Biochemist: An arginine stands out on one of the target's helices, beside exposed isoleucines and a proline. The target is a CBS domain-containing protein from Archaeoglobi: MRVEEIMNKRVEFVGPDITVLEVIEKIVNKRIRVVVVRFKEGEYGVITIRDIVFKCLAKGADPEAMKAHEIASKPIIAVEKGTSLKDLISIMERSKISNVFVKEGDKIIGYVSLTEVIAGYLIGRLL

The starting binder is a nanobody: EVQLVESGGGLVQAGGSLRLSCVASGIDIDGRLMAWYRQPPGNERDWVATIAANVLQYADSVKGRFTVSRDNAKNTLYLQMNSLEPEDTATYYCWDKEADIWGQGTLVTVSS

Computed backbone of the complex, before any changes:
Amino acid sequence: MRVEEIMNKRVEFVGPDITVLEVIEKIVNKRIRVVVVRFKEGEYGVITIRDIVFKCLAKGADPEAMKAHEIASKPIIAVEKGTSLKDLISIMERSKISNVFVKEGDKIIGYVSLTEVIAGYLIGRLL
Amino acid sequence: EVQLVESGGGLVQAGGSLRLSCVASGIDIDGRLMAWYRQPPGNERDWVATIAANVLQYADSVKGRFTVSRDNAKNTLYLQMNSLEPEDTATYYCWDKEADIWGQGTLVTVSS
Repeated sequence: MRVEEIMNKRVEFVGPDITVLEVIEKIVNKRIRVVVVRFKEGEYGVITIRDIVFKCLAKGADPEAMKAHEIASKPIIAVEKGTSLKDLISIMERSKISNVFVKEGDKIIGYVSLTEVIAGYLIGRLL
Repeated sequence: EVQLVESGGGLVQAGGSLRLSCVASGIDIDGRLMAWYRQPPGNERDWVATIAANVLQYADSVKGRFTVSRDNAKNTLYLQMNSLEPEDTATYYCWDKEADIWGQGTLVTVSS
């Protein structure tokens, strides 16, 4: 099973200077779970729902004043399309990371979290 | 108890090469997400390179010139820097994501 067969394709890209409120609106309106922050060519960070809750809302910060770059996590880790699920799980375990992005050339086309891994397991049982 | 110590910086002429080392103690670096950053004089810290398991990633400005690697037996992260340019002048730091610690840095000066 390859990573692109189970990946979440719902990835939104934003600049570092949009507000956290704008990020929240994108997450809710587009029904997505992550946003990729493009800092400059080749440099990306990620904002998850968890980042918004714990780095902004829990601290009492104003999401209209706080910028995406202030809560984004860097760096992201990406693997090529065609990478096996077994190899991706090994990367997650060895590097102690729970989100890995999928790229095709220089383009990010999706991501795999632990949710996608478990869902992929169920799919593999049905096949 | 976790420490990262960079070394190998110095003065080098444009076009030259240097190898930076980051010796870790208190952790086993095998497989860990670690990175090199640099802070040019008067500027903010910029990402240079990342290693996570067998995944290597580089900033566009250093691709093809810099190589990150590690020697698990020596518990050491390396940055091989080739074809150095004056714009590479900076203090170089290694960083470990899980422990969220930085080394003290090593200065690289590239003269024209």

How do they meet?

Structural biologist: All structures and binding effects here are model predictions, and experiments might disagree. Numbering is sequential along each chain, not by an antibody scheme. The binder's D30 forms a salt bridge with that arginine, R94. Its L33, A52, V55 and W95 cover the target's P75 and I77, while its Q57 hydrogen-bonds to the target backbone at I76 and A78. Each step mutates the best binder so far, the parent.

Biochemist: Does A52->V/A53->V, in CDR2, make the binder less effective?

Structural biologist: No, it is predicted to be more effective and becomes the parent. V52 keeps the target's I77 and adds S95; V53 still lies against I91 and R94. Extra nonpolar surface may offset the loss of the binder's D30 salt bridge and the backbone hydrogen bonds from positions 31 and 53.

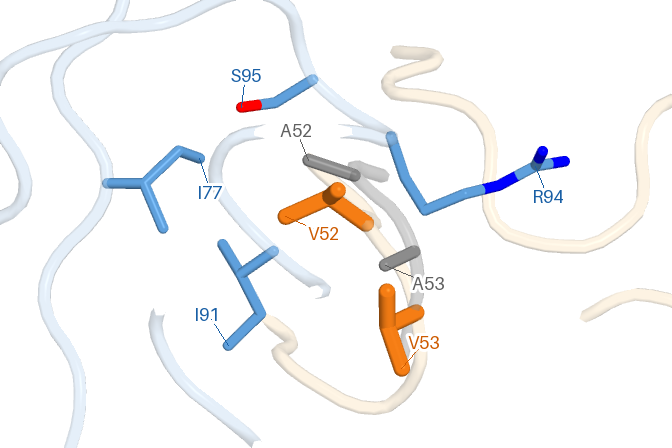
A52->V/A53->V by the target's I77, I91, R94 and S95, with old side chains gray, new ones orange and target residues blue. Dashes in these pictures mark polar contacts in a single prediction; the text follows the consensus of the predictions, so the two can differ.

Biochemist: Does binding get worse or better with D30->F/V52->I?

Structural biologist: Much worse, most likely, and no reliable complex emerges. In the parent, CDR1's D30 makes a backbone hydrogen bond with the target's R94, and V52 rests on I77 and S95. Both replacements are larger, so crowding is possible.

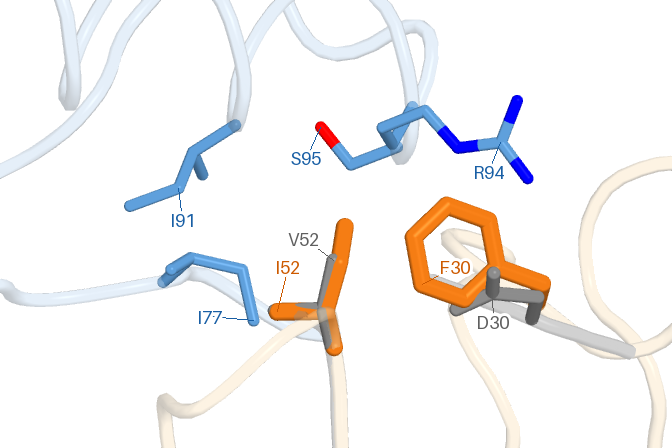
D30->F/V52->I laid onto the parent's pose, near the target's I77, I91, R94 and S95.

Biochemist: Does D30->Y/V53->L improve affinity?

Structural biologist: No, predicted affinity drops sharply, and the binder has no dependable placement. Leucine enlarges a side chain already against the target's I91 and R94. Both variants with a ring at position 30 fare badly, though each carries another mutation.

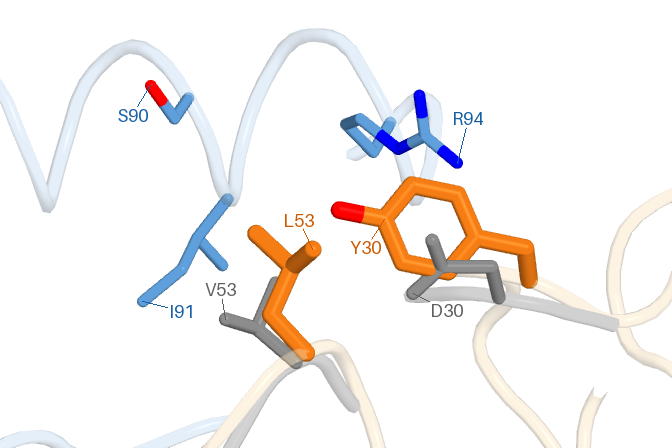
D30->Y/V53->L near the target's S90, I91 and R94.

Biochemist: Predict the effect of T50->N/V52->A/K97->R on complex formation.

Structural biologist: It is predicted to be strongly disfavoured, with no convincing arrangement. The parent's T50 grazes the target's P75 and I77, V52 meets I77 and S95, and CDR3's K97 lies against I97. Those contacts don't explain so large a loss.

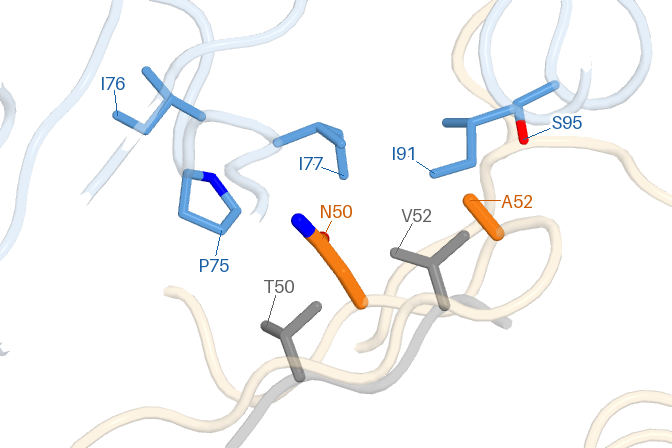
T50->N and V52->A near the target's P75, I77 and S95.

Biochemist: Is the binder less effective with R32->D/E98->L?

Structural biologist: Yes, less effective in the prediction. D32 turns a glancing contact with the target's R94 into a salt bridge, and L98 stays against K96. However, an acid near that lysine is gone, and the binder's L33 leaves P75. These costs may outweigh the new bridge.

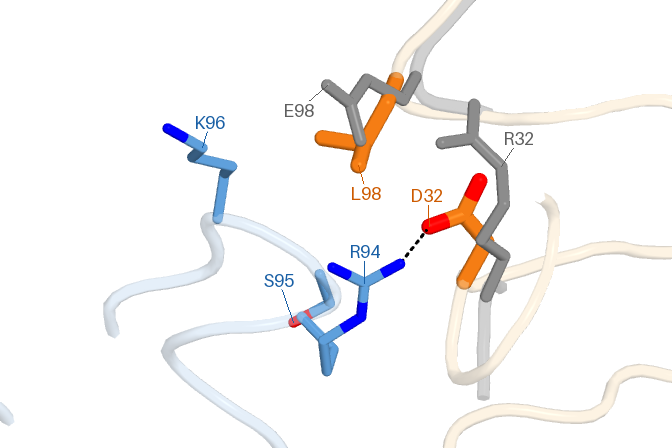
R32->D/E98->L by the target's R94, S95 and K96.

Biochemist: Worse or better with D30->N/R32->S/Y58->F?

Structural biologist: Better, by prediction, making this the parent. The contacts hardly change: N30 keeps the backbone hydrogen bond with the target's R94, S32 brushes R94, and F58 brushes E41. Removing a positive charge near R94 might help, but that mutation isn't isolated.

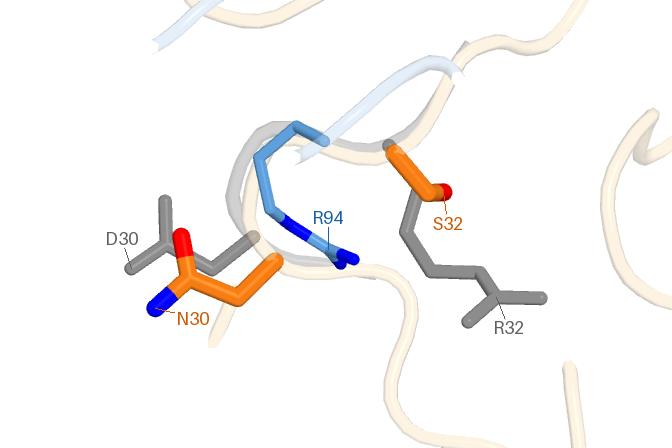
D30->N and R32->S beside the target's R94.

Biochemist: Is affinity improved by L33->I/T50->L/W95->Y/K97->W?

Structural biologist: No, computed affinity falls steeply, leaving no trustworthy pose. The parent's L33, T50 and W95 gather around the target's P75, with K97 on I97. The replacements can all pack against nonpolar surface, so their shapes may be the difficulty.

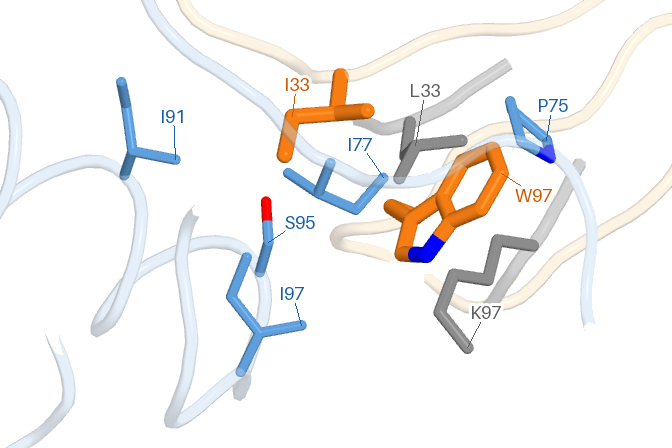
L33->I and K97->W near the target's P75, I77 and I97.

Biochemist: What does T50->N/V52->A/V53->D do to complex formation?

Structural biologist: It is predicted to favour it, and this becomes the parent. D53 keeps the target's I91, and gains a salt bridge to R94 and a backbone hydrogen bond with S95. N50 settles onto P75, while A52 retains I77. The binder's G31 also bonds to S95 again, and V55 packs against I77. An acid plausibly suits R94, but T50->N/V52->A fared badly earlier in different company, so context matters.

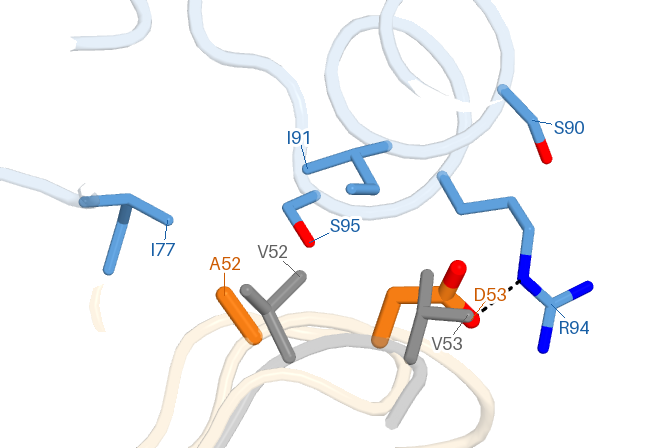
V52->A and V53->D by the target's I77, I91, R94 and S95.

Biochemist: Does L33->M/A59->P/W95->Y make binding less effective?

Structural biologist: Yes, far less, as modelled. M33 keeps the target's P75 and I77 and adds I76 and I97; Y95 stays on P75, and P59 on E41. Yet the binder's framework residues D60 and S61 lose backbone hydrogen bonds with E41. Proline may disturb that stretch, and broader packing apparently doesn't compensate.

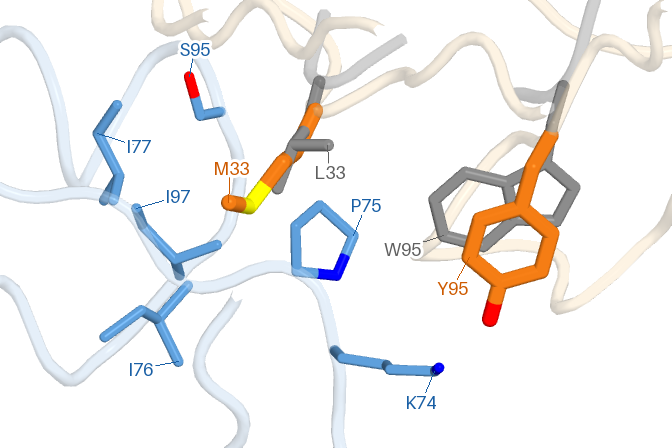
L33->M and W95->Y by the target's P75, I76, I77 and I97.

Biochemist: Does binding worsen or improve with D53->V/Q57->I/A59->R?

Structural biologist: It is expected to worsen greatly. V53 keeps the target's I91 but loses R94 and S95. I57 lacks the amide that bonded to the backbone of I76 and A78, and R59 lies against E41, as alanine did, without a salt bridge. Valine served at 53 in earlier parents, so the other mutations may well contribute.

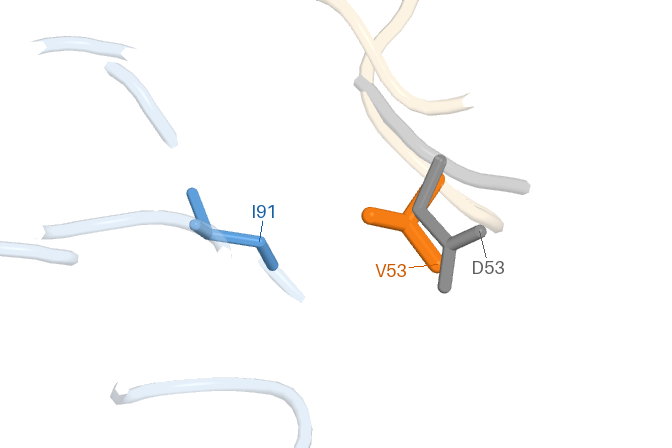
D53->V by the target's I91, with the parent laid onto the new pose.

Biochemist: Does F58->Y/A59->I/E98->S raise affinity?

Structural biologist: No, predicted affinity is much lower. Positions 58 and 59 lose touch with the target's E41, as does the binder's D60. S98 still meets K96 but cannot keep glutamate's salt bridge. Earlier parents carried Y58, which casts more suspicion on the other mutations.

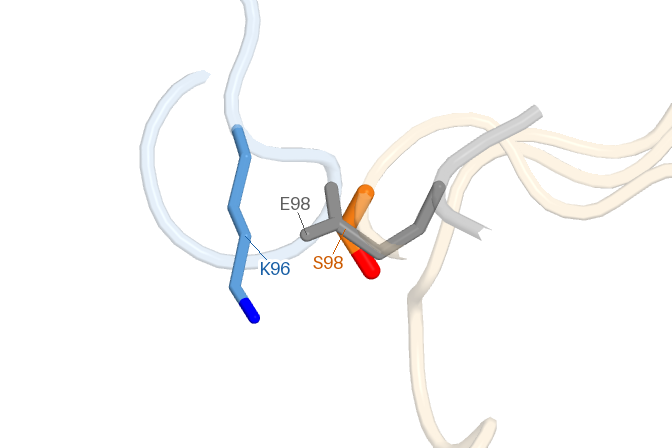
E98->S beside the target's K96.

Biochemist: How should N30->Q/G31->V/V55->I affect complex formation?

Structural biologist: It is predicted to be heavily disfavoured, and the pose is uncertain. The parent's N30 hydrogen-bonds to the target's R94, G31 bonds through its backbone to S95, and V55 rests on I77. Each grows, and glycine may allow a close approach that valine prevents.

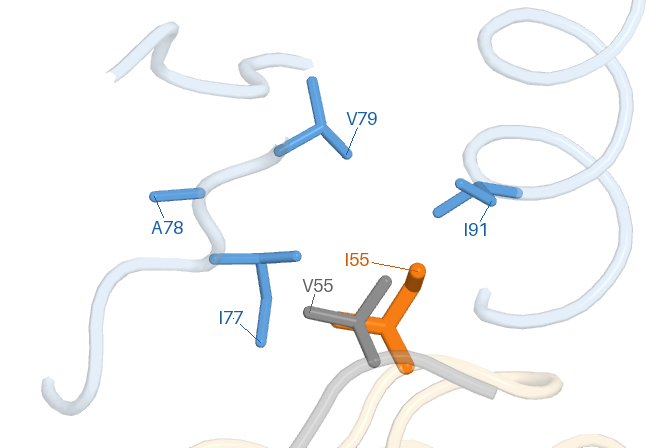
V55->I near the target's I77, A78, V79 and I91.

Biochemist: Does the binder lose effectiveness with L33->F/D53->M/A59->V?

Structural biologist: Yes, the predicted loss is large. F33 adds the target's I97 to P75 and I77. M53 spreads over S90, I91 and R94, keeping the S95 bond but losing the salt bridge. V59 stays on E41, though the binder's S61 loses its backbone bond there. Added packing seems a poor exchange for polar pairing.

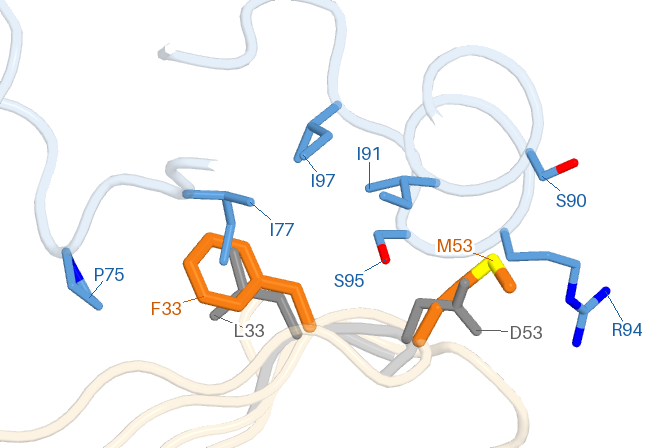
L33->F and D53->M by the target's P75, I77, I91, R94 and I97.

Biochemist: Is binding worse or better with G31->H/L33->I/Q57->W/F58->N?

Structural biologist: Much worse, most likely, with no credible binding position. The parent's G31 and Q57 hydrogen-bond to the target's S95 and the I76 and A78 backbone, L33 covers P75 and I77, and F58 skims E41. Rings at 31 and 57 could obstruct those bonds.

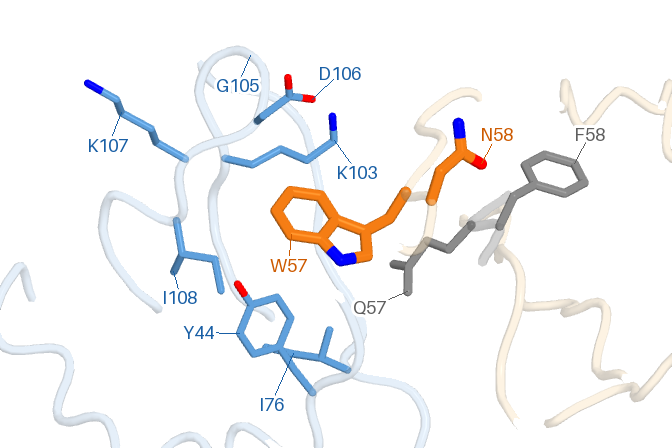
Q57->W and F58->N near the target's Y44, I76 and K103.

Biochemist: Does affinity improve with N30->D/S32->Q/K97->R/E98->D?

Structural biologist: Yes, predicted affinity improves, giving a new parent. D30 turns a hydrogen bond with the target's R94 into a salt bridge. Q32, where serine only grazed R94 and S95, hydrogen-bonds to K96, and D98 keeps the salt bridge to that lysine. R97 only brushes P75 and I97. Fuller pairing with the target's positive charges is the likely reason.

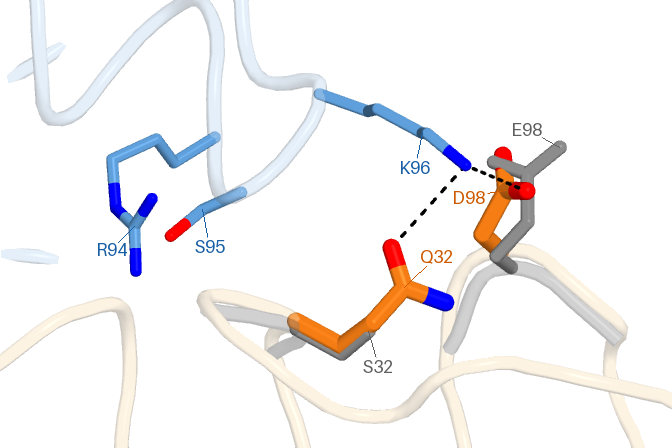
S32->Q and E98->D by the target's R94, S95 and K96.

Biochemist: Predict how L33->S/V55->W affects complex formation.

Structural biologist: It is predicted to be strongly disfavoured, without a dependable structure. The parent's L33 and V55 both cover the target's I77, and L33 also P75. Serine may leave a gap, while tryptophan may be too bulky.

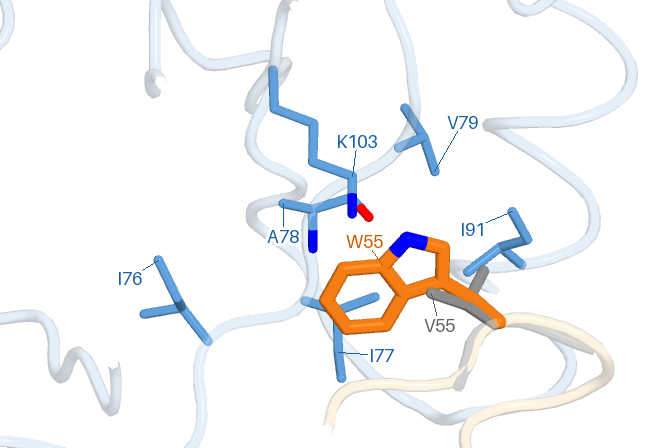
V55->W laid onto the parent's pose, near the target's I77, V79 and I91.

Biochemist: Does Q32->I/D53->A/L56->K/D98->L make the binder less effective?

Structural biologist: Yes, far less in the prediction, which finds no reliable fit. The mutations remove the side chains pairing position 53 with the target's R94, and 32 and 98 with K96, probably a costly combination. The parent's L56 has no consistent target contact.

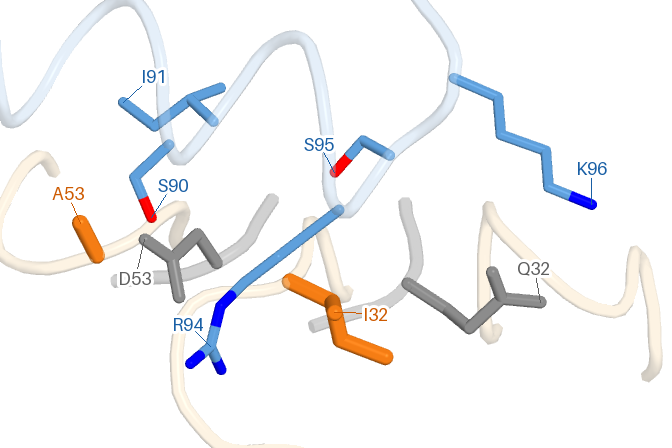
Q32->I and D53->A near the target's R94, S95 and K96.

Biochemist: Does binding get worse or better with D30->K/V55->K/R97->I?

Structural biologist: Far worse, most likely, and the placement is unreliable. Lysines replace an acid paired with the target's R94 and a valine on I77, plausibly bringing repulsion and burying a charge. The parent's R97 has only slight contact with P75 and I97.

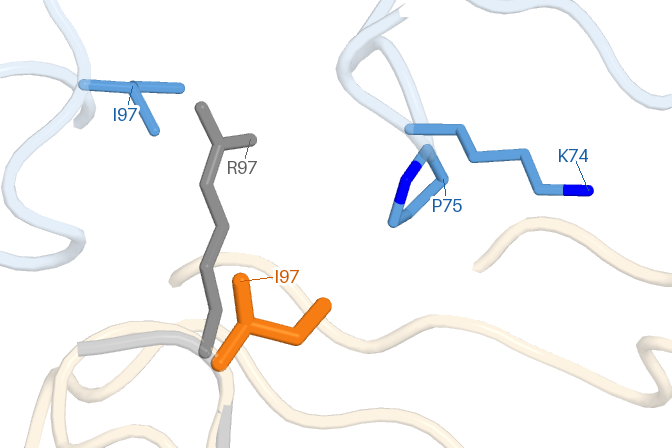
R97->I laid onto the parent's pose, near the target's K74, P75 and I97.

Biochemist: Which design comes out best?

Structural biologist: The parent produced by N30->D/S32->Q/K97->R/E98->D. It has a confidently modelled interface and is predicted to bind far better than the start, differing by R32->Q/T50->N/A53->D/Y58->F/K97->R/E98->D. Its sequence is: EVQLVESGGGLVQAGGSLRLSCVASGIDIDGQLMAWYRQPPGNERDWVANIADNVLQFADSVKGRFTVSRDNAKNTLYLQMNSLEPEDTATYYCWDRDADIWGQGTLVTVSS

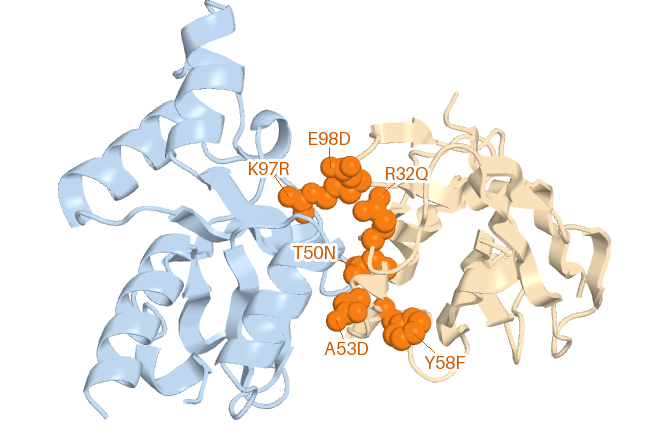
The final complex, with the target pale blue, the binder pale orange and side chains that differ from the start as orange spheres.

Biochemist: So what does this target want from a binder?

Structural biologist: The predictions favour polar partners for its positive residues: aspartates at binder positions 30 and 53 for R94, and Q32 and D98 for K96. Over the target's P75 and I77, they favour the packing of L33, N50, A52, V55 and W95. They also favour keeping G31 against the target's S95, Q57 on the backbone of I76 and A78, and a small A59, with D60 and S61 bonding to the target's E41.

They argue against rings or lysine at binder position 30, bulkier residues at 31, 55 or 59, replacing L33 or Q57, and losing the acid at 98. Since mutations always come in groups, these preferences are inferences about combinations.